Fitting a helical minibinder to a plant HSF-type protein

The difficulty with this site is that its greasy side chains sit among charged ones. A methionine and a phenylalanine share a helix with arginines, lysines and glutamates, so a binder must cover nonpolar surface while accommodating the charges beside it. The target is an HSF-type DNA-binding domain-containing protein from Brassiceae, and the binder has 70 residues. All structures and outcomes here are computed, with effects on binding inferred from predicted complexes rather than measured.

Target sequence: MHVPVTVTDYSLSSFYKGVYAVVDDSSLDAVVSWSKNKKSFIIWDPIEFQRRVLPTGRERRIRSLNFSMFMADLKYYGFIRVKGSKHRYHIGHPKYFVRCKPELMKKMQEEAHEKRMHKFEQDRAMRKKAKARAMKLADALGDLGL

Starting binder: MSEQDARDLFVVRLEKLAAQGLSPEDQERAADIFQRLLESAPDPTSALDAFLDRADAYVESGDKSALLGP

Predicted starting complex, target first:
Amino acid sequence: MHVPVTVTDYSLSSFYKGVYAVVDDSSLDAVVSWSKNKKSFIIWDPIEFQRRVLPTGRERRIRSLNFSMFMADLKYYGFIRVKGSKHRYHIGHPKYFVRCKPELMKKMQEEAHEKRMHKFEQDRAMRKKAKARAMKLADALGDLGL
Amino acid sequence: MSEQDARDLFVVRLEKLAAQGLSPEDQERAADIFQRLLESAPDPTSALDAFLDRADAYVESGDKSALLGP
Repeated sequence: MHVPVTVTDYSLSSFYKGVYAVVDDSSLDAVVSWSKNKKSFIIWDPIEFQRRVLPTGRERRIRSLNFSMFMADLKYYGFIRVKGSKHRYHIGHPKYFVRCKPELMKKMQEEAHEKRMHKFEQDRAMRKKAKARAMKLADALGDLGL
Repeated sequence: MSEQDARDLFVVRLEKLAAQGLSPEDQERAADIFQRLLESAPDPTSALDAFLDRADAYVESGDKSALLGP
């Protein structure tokens, strides 16, 4: 029996789990590690981070091709730079990225996706309204023989 | 929007359909339809729009063929 591969199997994002796993990996502490407050992490060496963590495919849950793309992906999921930090790449999450609480990562993903779905639906409604107005105009022009 | 972005939002919508009673079998069929939309549409936004149009029609009518039909 063939089990079909579904879109949901390919569309599940685990970026948060990948970030957590990398930050929590003590073998990478010289490159990236938790801060003292357990709610943020520091990337000590972006060049080595890019070499060891990104493009190798070993951390499949992080699909960023380079450091710049990784920073954009972090921002997408609501990560922010920690205000007032002396470290250039001191990054946290206001709600859902906490050492020893990995269960919060699902909430982070769910919140990011719900916000983006809301925005997408707003944009879709505008596209539908624009289409409806264009159809009414085309009908009116057709009635006039233009 | 990227293809992955569209897939993530598809999952959000599919989960709402599941909460409204769409069976696991029909959820899988809906996923197959979305995959075909991704393959045929000019971009991922258009694929997702087309799926959401089907989902809206199904919710309004109760007619599974609006979601799962050709």

Initially, Leu9 and Val12 on binder helix 1 together cover target His113, Arg116, Met117 and Phe120, while binder Asp5 and Asp8 pair with target Arg116. On binder helix 3, Thr45, Leu48 and Leu52 surround target Phe120, and Asp49, Asp53 and Asp56 meet the target's basic patch of Arg124, Arg127 and Lys128. Each variant carries two binder mutations and is compared with the incumbent, the best design so far.

The first variant, Gln4Tyr with Leu48Tyr, is predicted to diminish binding. Binder Gln4, on helix 1, only brushes the target around Tyr10 and Arg63, whereas Leu48 rests against target Phe120. The variant cannot be docked with confidence. A larger, hydroxyl-bearing ring may fit poorly in the leucine's place, though the two mutations cannot be separated.

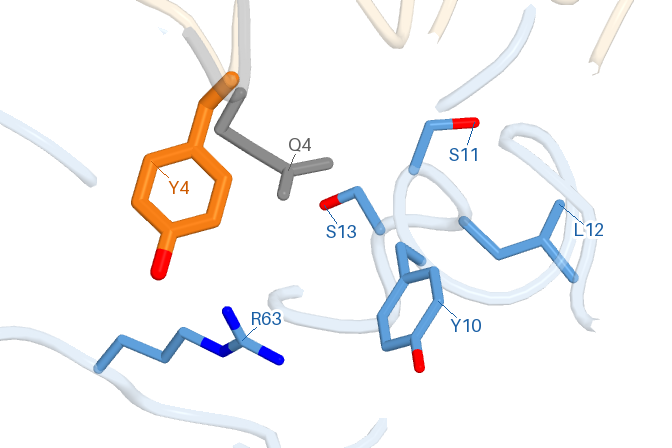
Gln4Tyr, laid onto the earlier pose near target Tyr10 and Arg63, with the old side chain gray, the new one orange and target residues blue. These views use one predicted model apiece and draw its polar contacts as dashes; the text follows the consensus of the predictions, so the two can differ.

Phe10Met with Leu52Val scores level with the incumbent. Neither side chain at position 10, on helix 1, holds a steady target contact. The shorter Val52 still touches target Arg124 but gives up the leucine's contact with target Phe120 and its hydrogen bond to the Arg124 backbone. Binder Thr45 also leaves that phenylalanine, so this edge of the patch seems to have some slack.

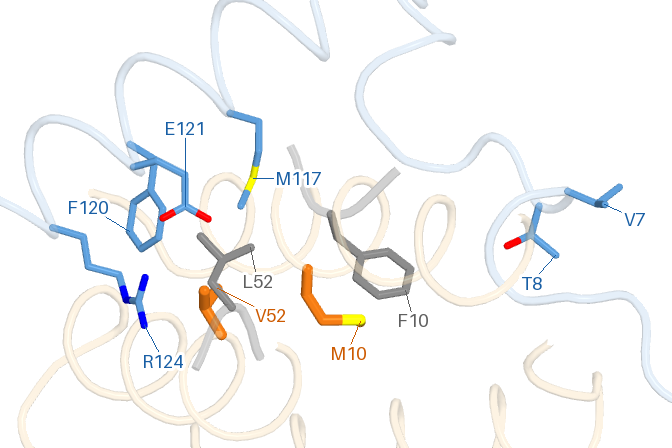
Leu52Val and Phe10Met, with target residues including Val7, Phe120 and Arg124.

Combining Asp5Ser and Leu48Arg is predicted to impair binding severely. Serine cannot replace the salt bridge from binder Asp5 to target Arg116, and arginine puts a positive charge where leucine meets target Phe120, on an already basic helix. Either could be costly, and no reliable pose emerges to distinguish them.

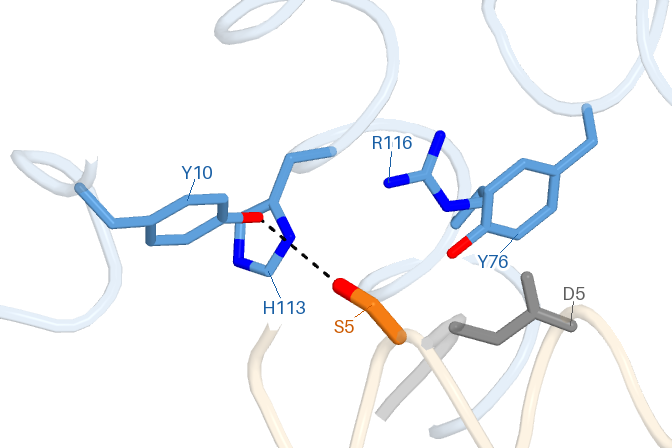
Asp5Ser, with target Tyr10, Tyr76, His113 and Arg116.

Asp5Lys with Lys16Met scores below the incumbent. The first mutation reverses the charge facing target Arg116, and the second removes a helix 1 lysine that grazes target Glu114. Both look electrostatically unhelpful, but that remains an inference because the variant's placement is uncertain.

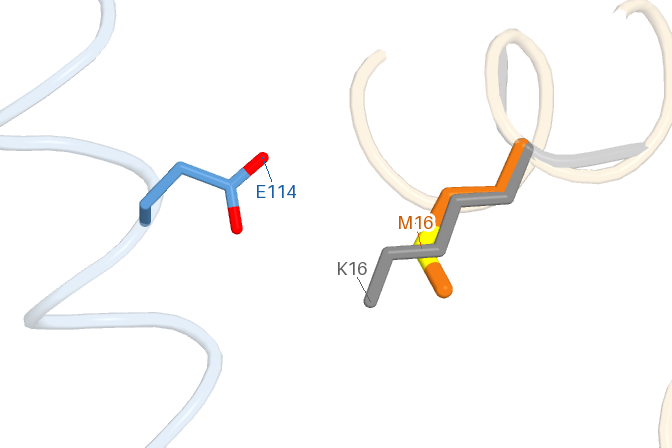
Lys16Met, laid onto the earlier pose beside target Glu114.

Arg13Phe and Asp49Phe together are predicted to be tolerated, although the binder docks differently. In the incumbent, Arg13 on helix 1 skims target Met117, and Asp49 touches target Arg124 and pairs with Arg127. Now binder Phe13 lies on target Ala134, Leu137 and Ala138, and Phe49 on target Met126 and Ala130. The rings find another nonpolar surface, which says little about their fit at the original site.

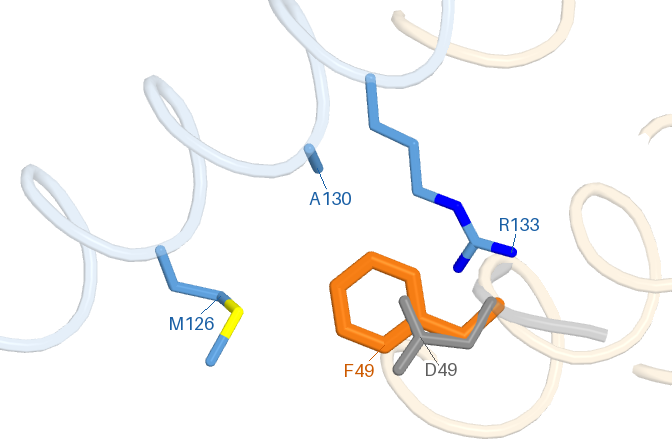
Asp49Phe, with the old binder laid onto the new pose near target Met126, Ala130 and Arg133.

Gln4Asn with Val12Phe leaves predicted binding essentially unchanged. Binder Asn4 has no persistent contact. Phe12 keeps the valine's contacts with target His113 and Met117 and adds Glu114, while binder Asp8 slips off that histidine. There appears to be room for a ring at position 12, with no net benefit in this pairing.

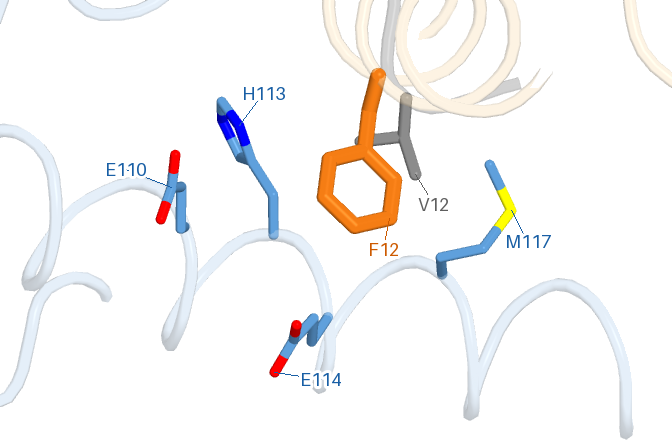
Val12Phe, with target Glu110, His113, Glu114 and Met117.

For Gln4Tyr with Asp5Trp, the prediction is again neutral. The pose shifts, with binder Tyr4 against target Arg63 and Trp5 against target Tyr76 and Phe120. Both binder salt bridges to target Arg116 disappear, as does the contact of binder Met1 with target Phe120. Aromatic packing may offset these losses, so an acid at position 5 is not indispensable. Tolerance of Tyr4 here also points suspicion toward Leu48Tyr in the first variant.

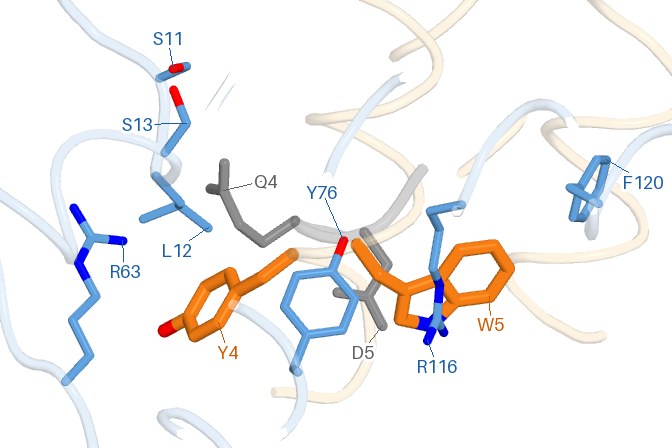
Gln4Tyr and Asp5Trp, with target residues including Arg63, Tyr76, Arg116 and Phe120.

Asp8Asn with Glu28Met scores about the same as the incumbent. Binder Asn8 stays against target His113 but lacks the charge for a salt bridge to Arg116. On helix 2, Met28 loses the glutamate's glancing contact with target Pro4. Binder Asp49 gains a salt bridge to target Arg124, which may compensate. The starting design remains the incumbent.

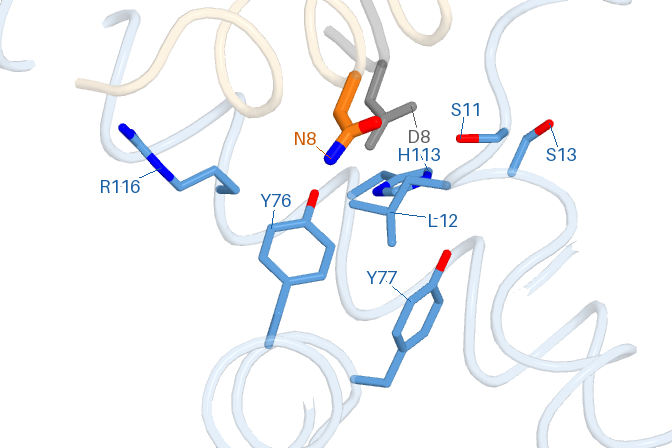
Asp8Asn, with target residues including Tyr76, His113 and Arg116.

Gln27Phe with Asp49Glu is predicted to improve binding. On helix 2, where the glutamine has no stable partner, Phe27 reaches Val7 in the target's N-terminal loop. Binder Glu49, one methylene longer than aspartate, keeps the salt bridge to target Arg127 and touches Phe120 in place of Arg124. As the pose adjusts, binder Asp5 trades its pairing with target Arg116 for a hydrogen bond to Tyr76. Added nonpolar contact from either mutation could explain the gain, and both are carried forward.

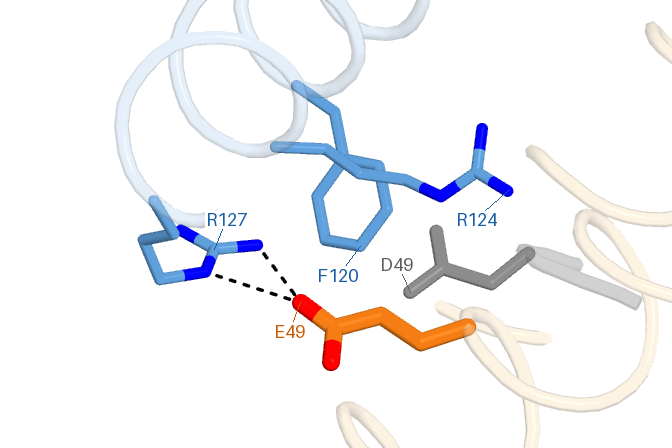
Asp49Glu, with target Phe120, Arg124 and Arg127.

On this new incumbent, Val12Thr with Glu49Tyr is predicted to be highly damaging. Threonine brings a hydroxyl to where valine covers target His113 and Met117, and tyrosine removes the charge paired with target Arg127. No dependable pose results. Both changes are plausible liabilities here, although the earlier Phe49 variant manages without that acid by docking elsewhere.

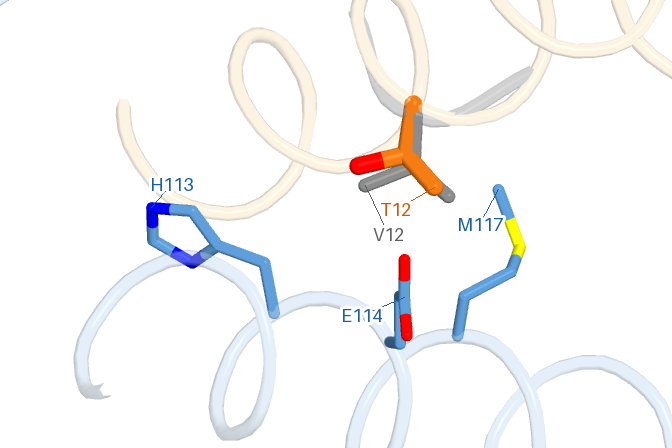
Val12Thr, laid onto the earlier pose by target His113, Glu114 and Met117.

Asp5Glu with Leu52Val scores above the incumbent. Binder Glu5 lies along target Tyr76 and Arg116 and restores the salt bridge to that arginine, while binder Asp8 takes over the hydrogen bond to the tyrosine. Val52 retains both target Phe120 and Arg124, though binder Thr45 loses the phenylalanine. Since Leu52Val has already appeared in a neutral variant, the glutamate's reach is the likelier cause, but the background differs. Both mutations are kept.

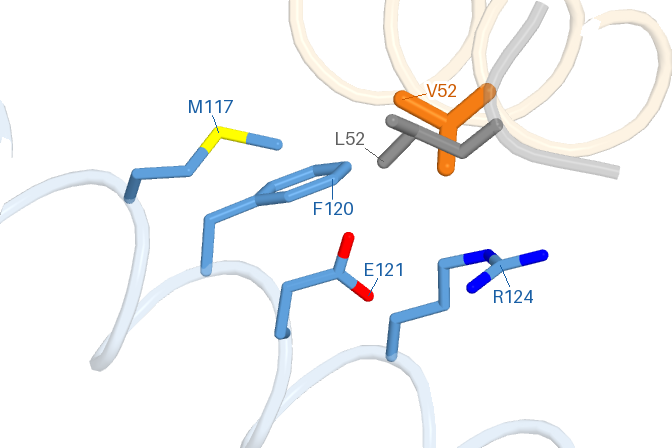
Leu52Val, with target Met117, Phe120, Glu121 and Arg124.

Phe10Met with Gln35Met is predicted to diminish binding sharply. In the current pose, binder Phe10 touches target Met1, and Gln35 on helix 2 grazes it. Neither replacement holds a contact, the binder shifts, and its Leu14 comes away from target Val7. Phe10Met is tolerated earlier, when that position has no partner, so the cost may reflect a newly acquired grip on the target's N-terminal loop, or it may come from Gln35Met.

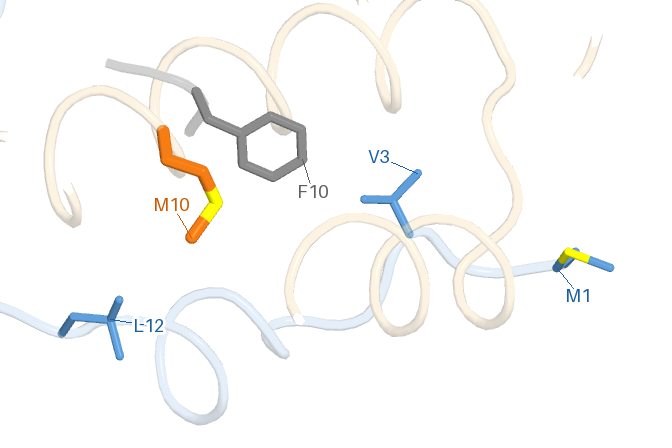
Phe10Met, with target Met1, Val3 and Leu12.

Val12Phe with Ala18Arg is predicted to boost binding substantially. Binder Phe12 extends the valine's footprint on target His113 and Met117 to include Tyr10 and Glu114. Further along helix 1, Arg18 forms a salt bridge to target Asp9, where alanine merely brushes Val7. In the shifted pose, binder Leu9 exchanges target Phe120 for His113, which binder Asp8 releases. Given the earlier neutral result with Val12Phe, the gain may depend on the arginine or on the ring now bridging the target's loop and helix. This variant becomes the incumbent.

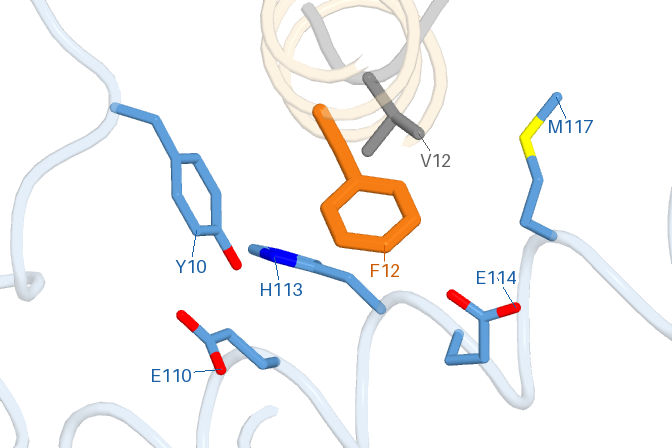
Val12Phe, with target Tyr10, Glu110, His113, Glu114 and Met117.

Phe12Asn with Asp53Trp scores far below it. A small amide replaces the ring spanning target Tyr10 and Met117, and tryptophan removes the acid that pairs with target Arg124 and Lys128. With both helices 1 and 3 altered and no trustworthy pose, the loss cannot be assigned to one.

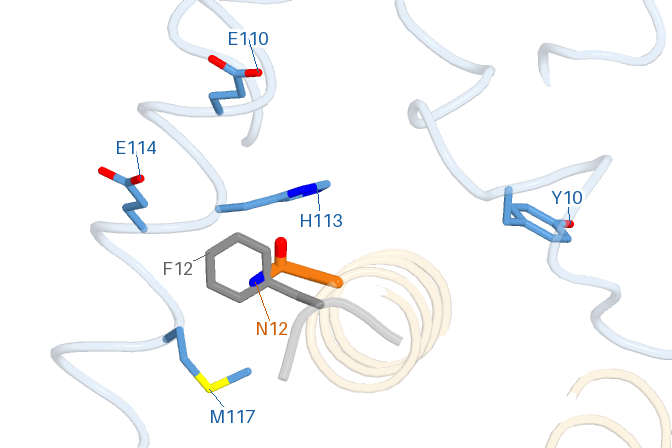
Phe12Asn, with target Tyr10, Glu110, His113, Glu114 and Met117.

Leu9Lys with Ala31Val is predicted to impair binding greatly. Binder Leu9 nestles among target His113, Arg116 and Met117, where a lysine would probably bury a charge next to an arginine. Ala31, on helix 2, lightly contacts target Val5 and Val7, and extra bulk might crowd them. The complex is too uncertain to test either explanation.

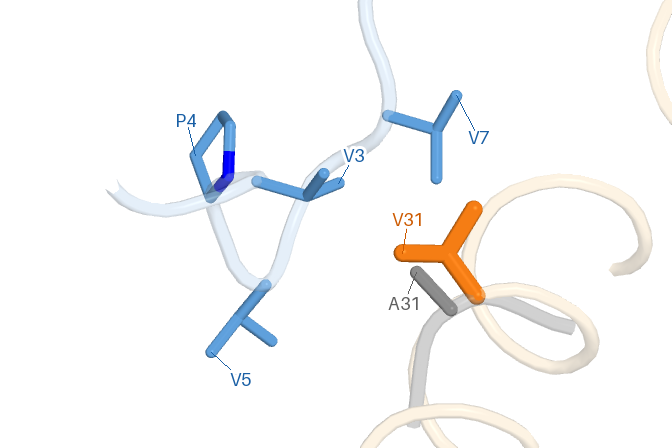
Ala31Val, laid onto the earlier pose near target Val3, Pro4, Val5 and Val7.

Phe12Asp with Glu28Ala scores well below the incumbent, by a wide margin. Binder Asp12 keeps none of the ring's contacts, and Leu9 loses target His113. Position 28 has no steady partner before or after, so position 12 is the probable cause. A carboxylate is costly to bury and would sit near target Glu114.

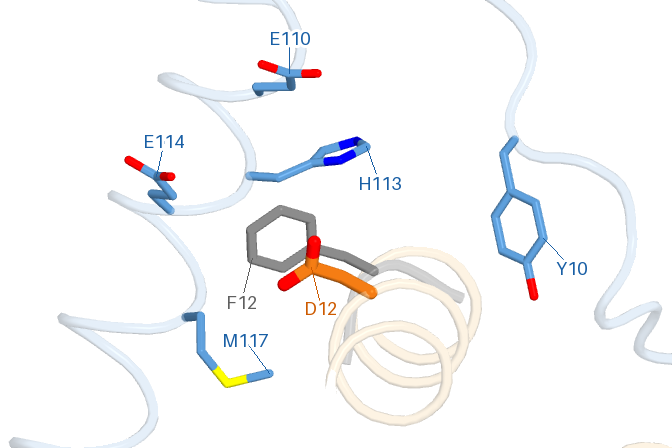
Phe12Asp, with target Tyr10, Glu110, His113, Glu114 and Met117.

The best design overall therefore carries Asp5Glu, Val12Phe, Ala18Arg, Gln27Phe, Asp49Glu and Leu52Val. It scores far above the start, with a confidently predicted interface.

Final binder: MSEQEARDLFVFRLEKLRAQGLSPEDFERAADIFQRLLESAPDPTSALEAFVDRADAYVESGDKSALLGP

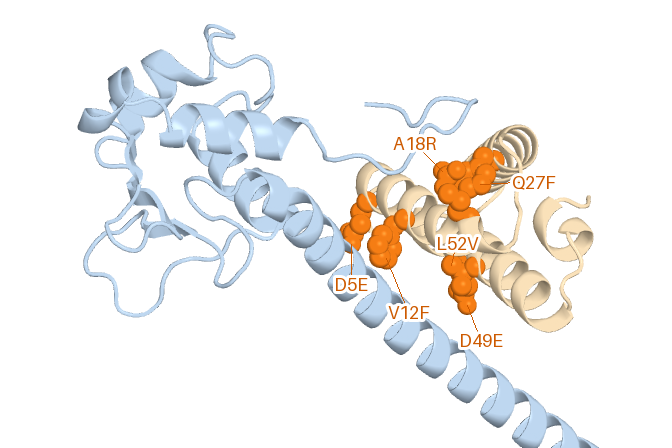
The final complex, with the target pale blue, the binder pale orange and side chains that differ from the start as orange spheres.

The predictions favor a nonpolar center on the binder, with Leu9 and Phe12 over target His113 and Met117, the ring also reaching Tyr10, and Leu48 and Val52 against target Phe120. Around it they favor complementary charges: binder Glu5 for target Arg116, Glu49 for Arg127, Asp53 and Asp56 for Arg124, and Asp53 also for Lys128. Binder Lys16 and Arg18 answer the target's Glu114 and Asp9. The target's N-terminal loop offers additional contact, although binder Phe27 is no longer among the final interface residues.

The changes to avoid are polar or charged side chains at binder position 12, lysine at 9, tyrosine or arginine at 48, and serine or lysine at 5. Because every mutation comes with a partner, these are inferences, and the best supported is the preference for a hydrophobic residue at position 12.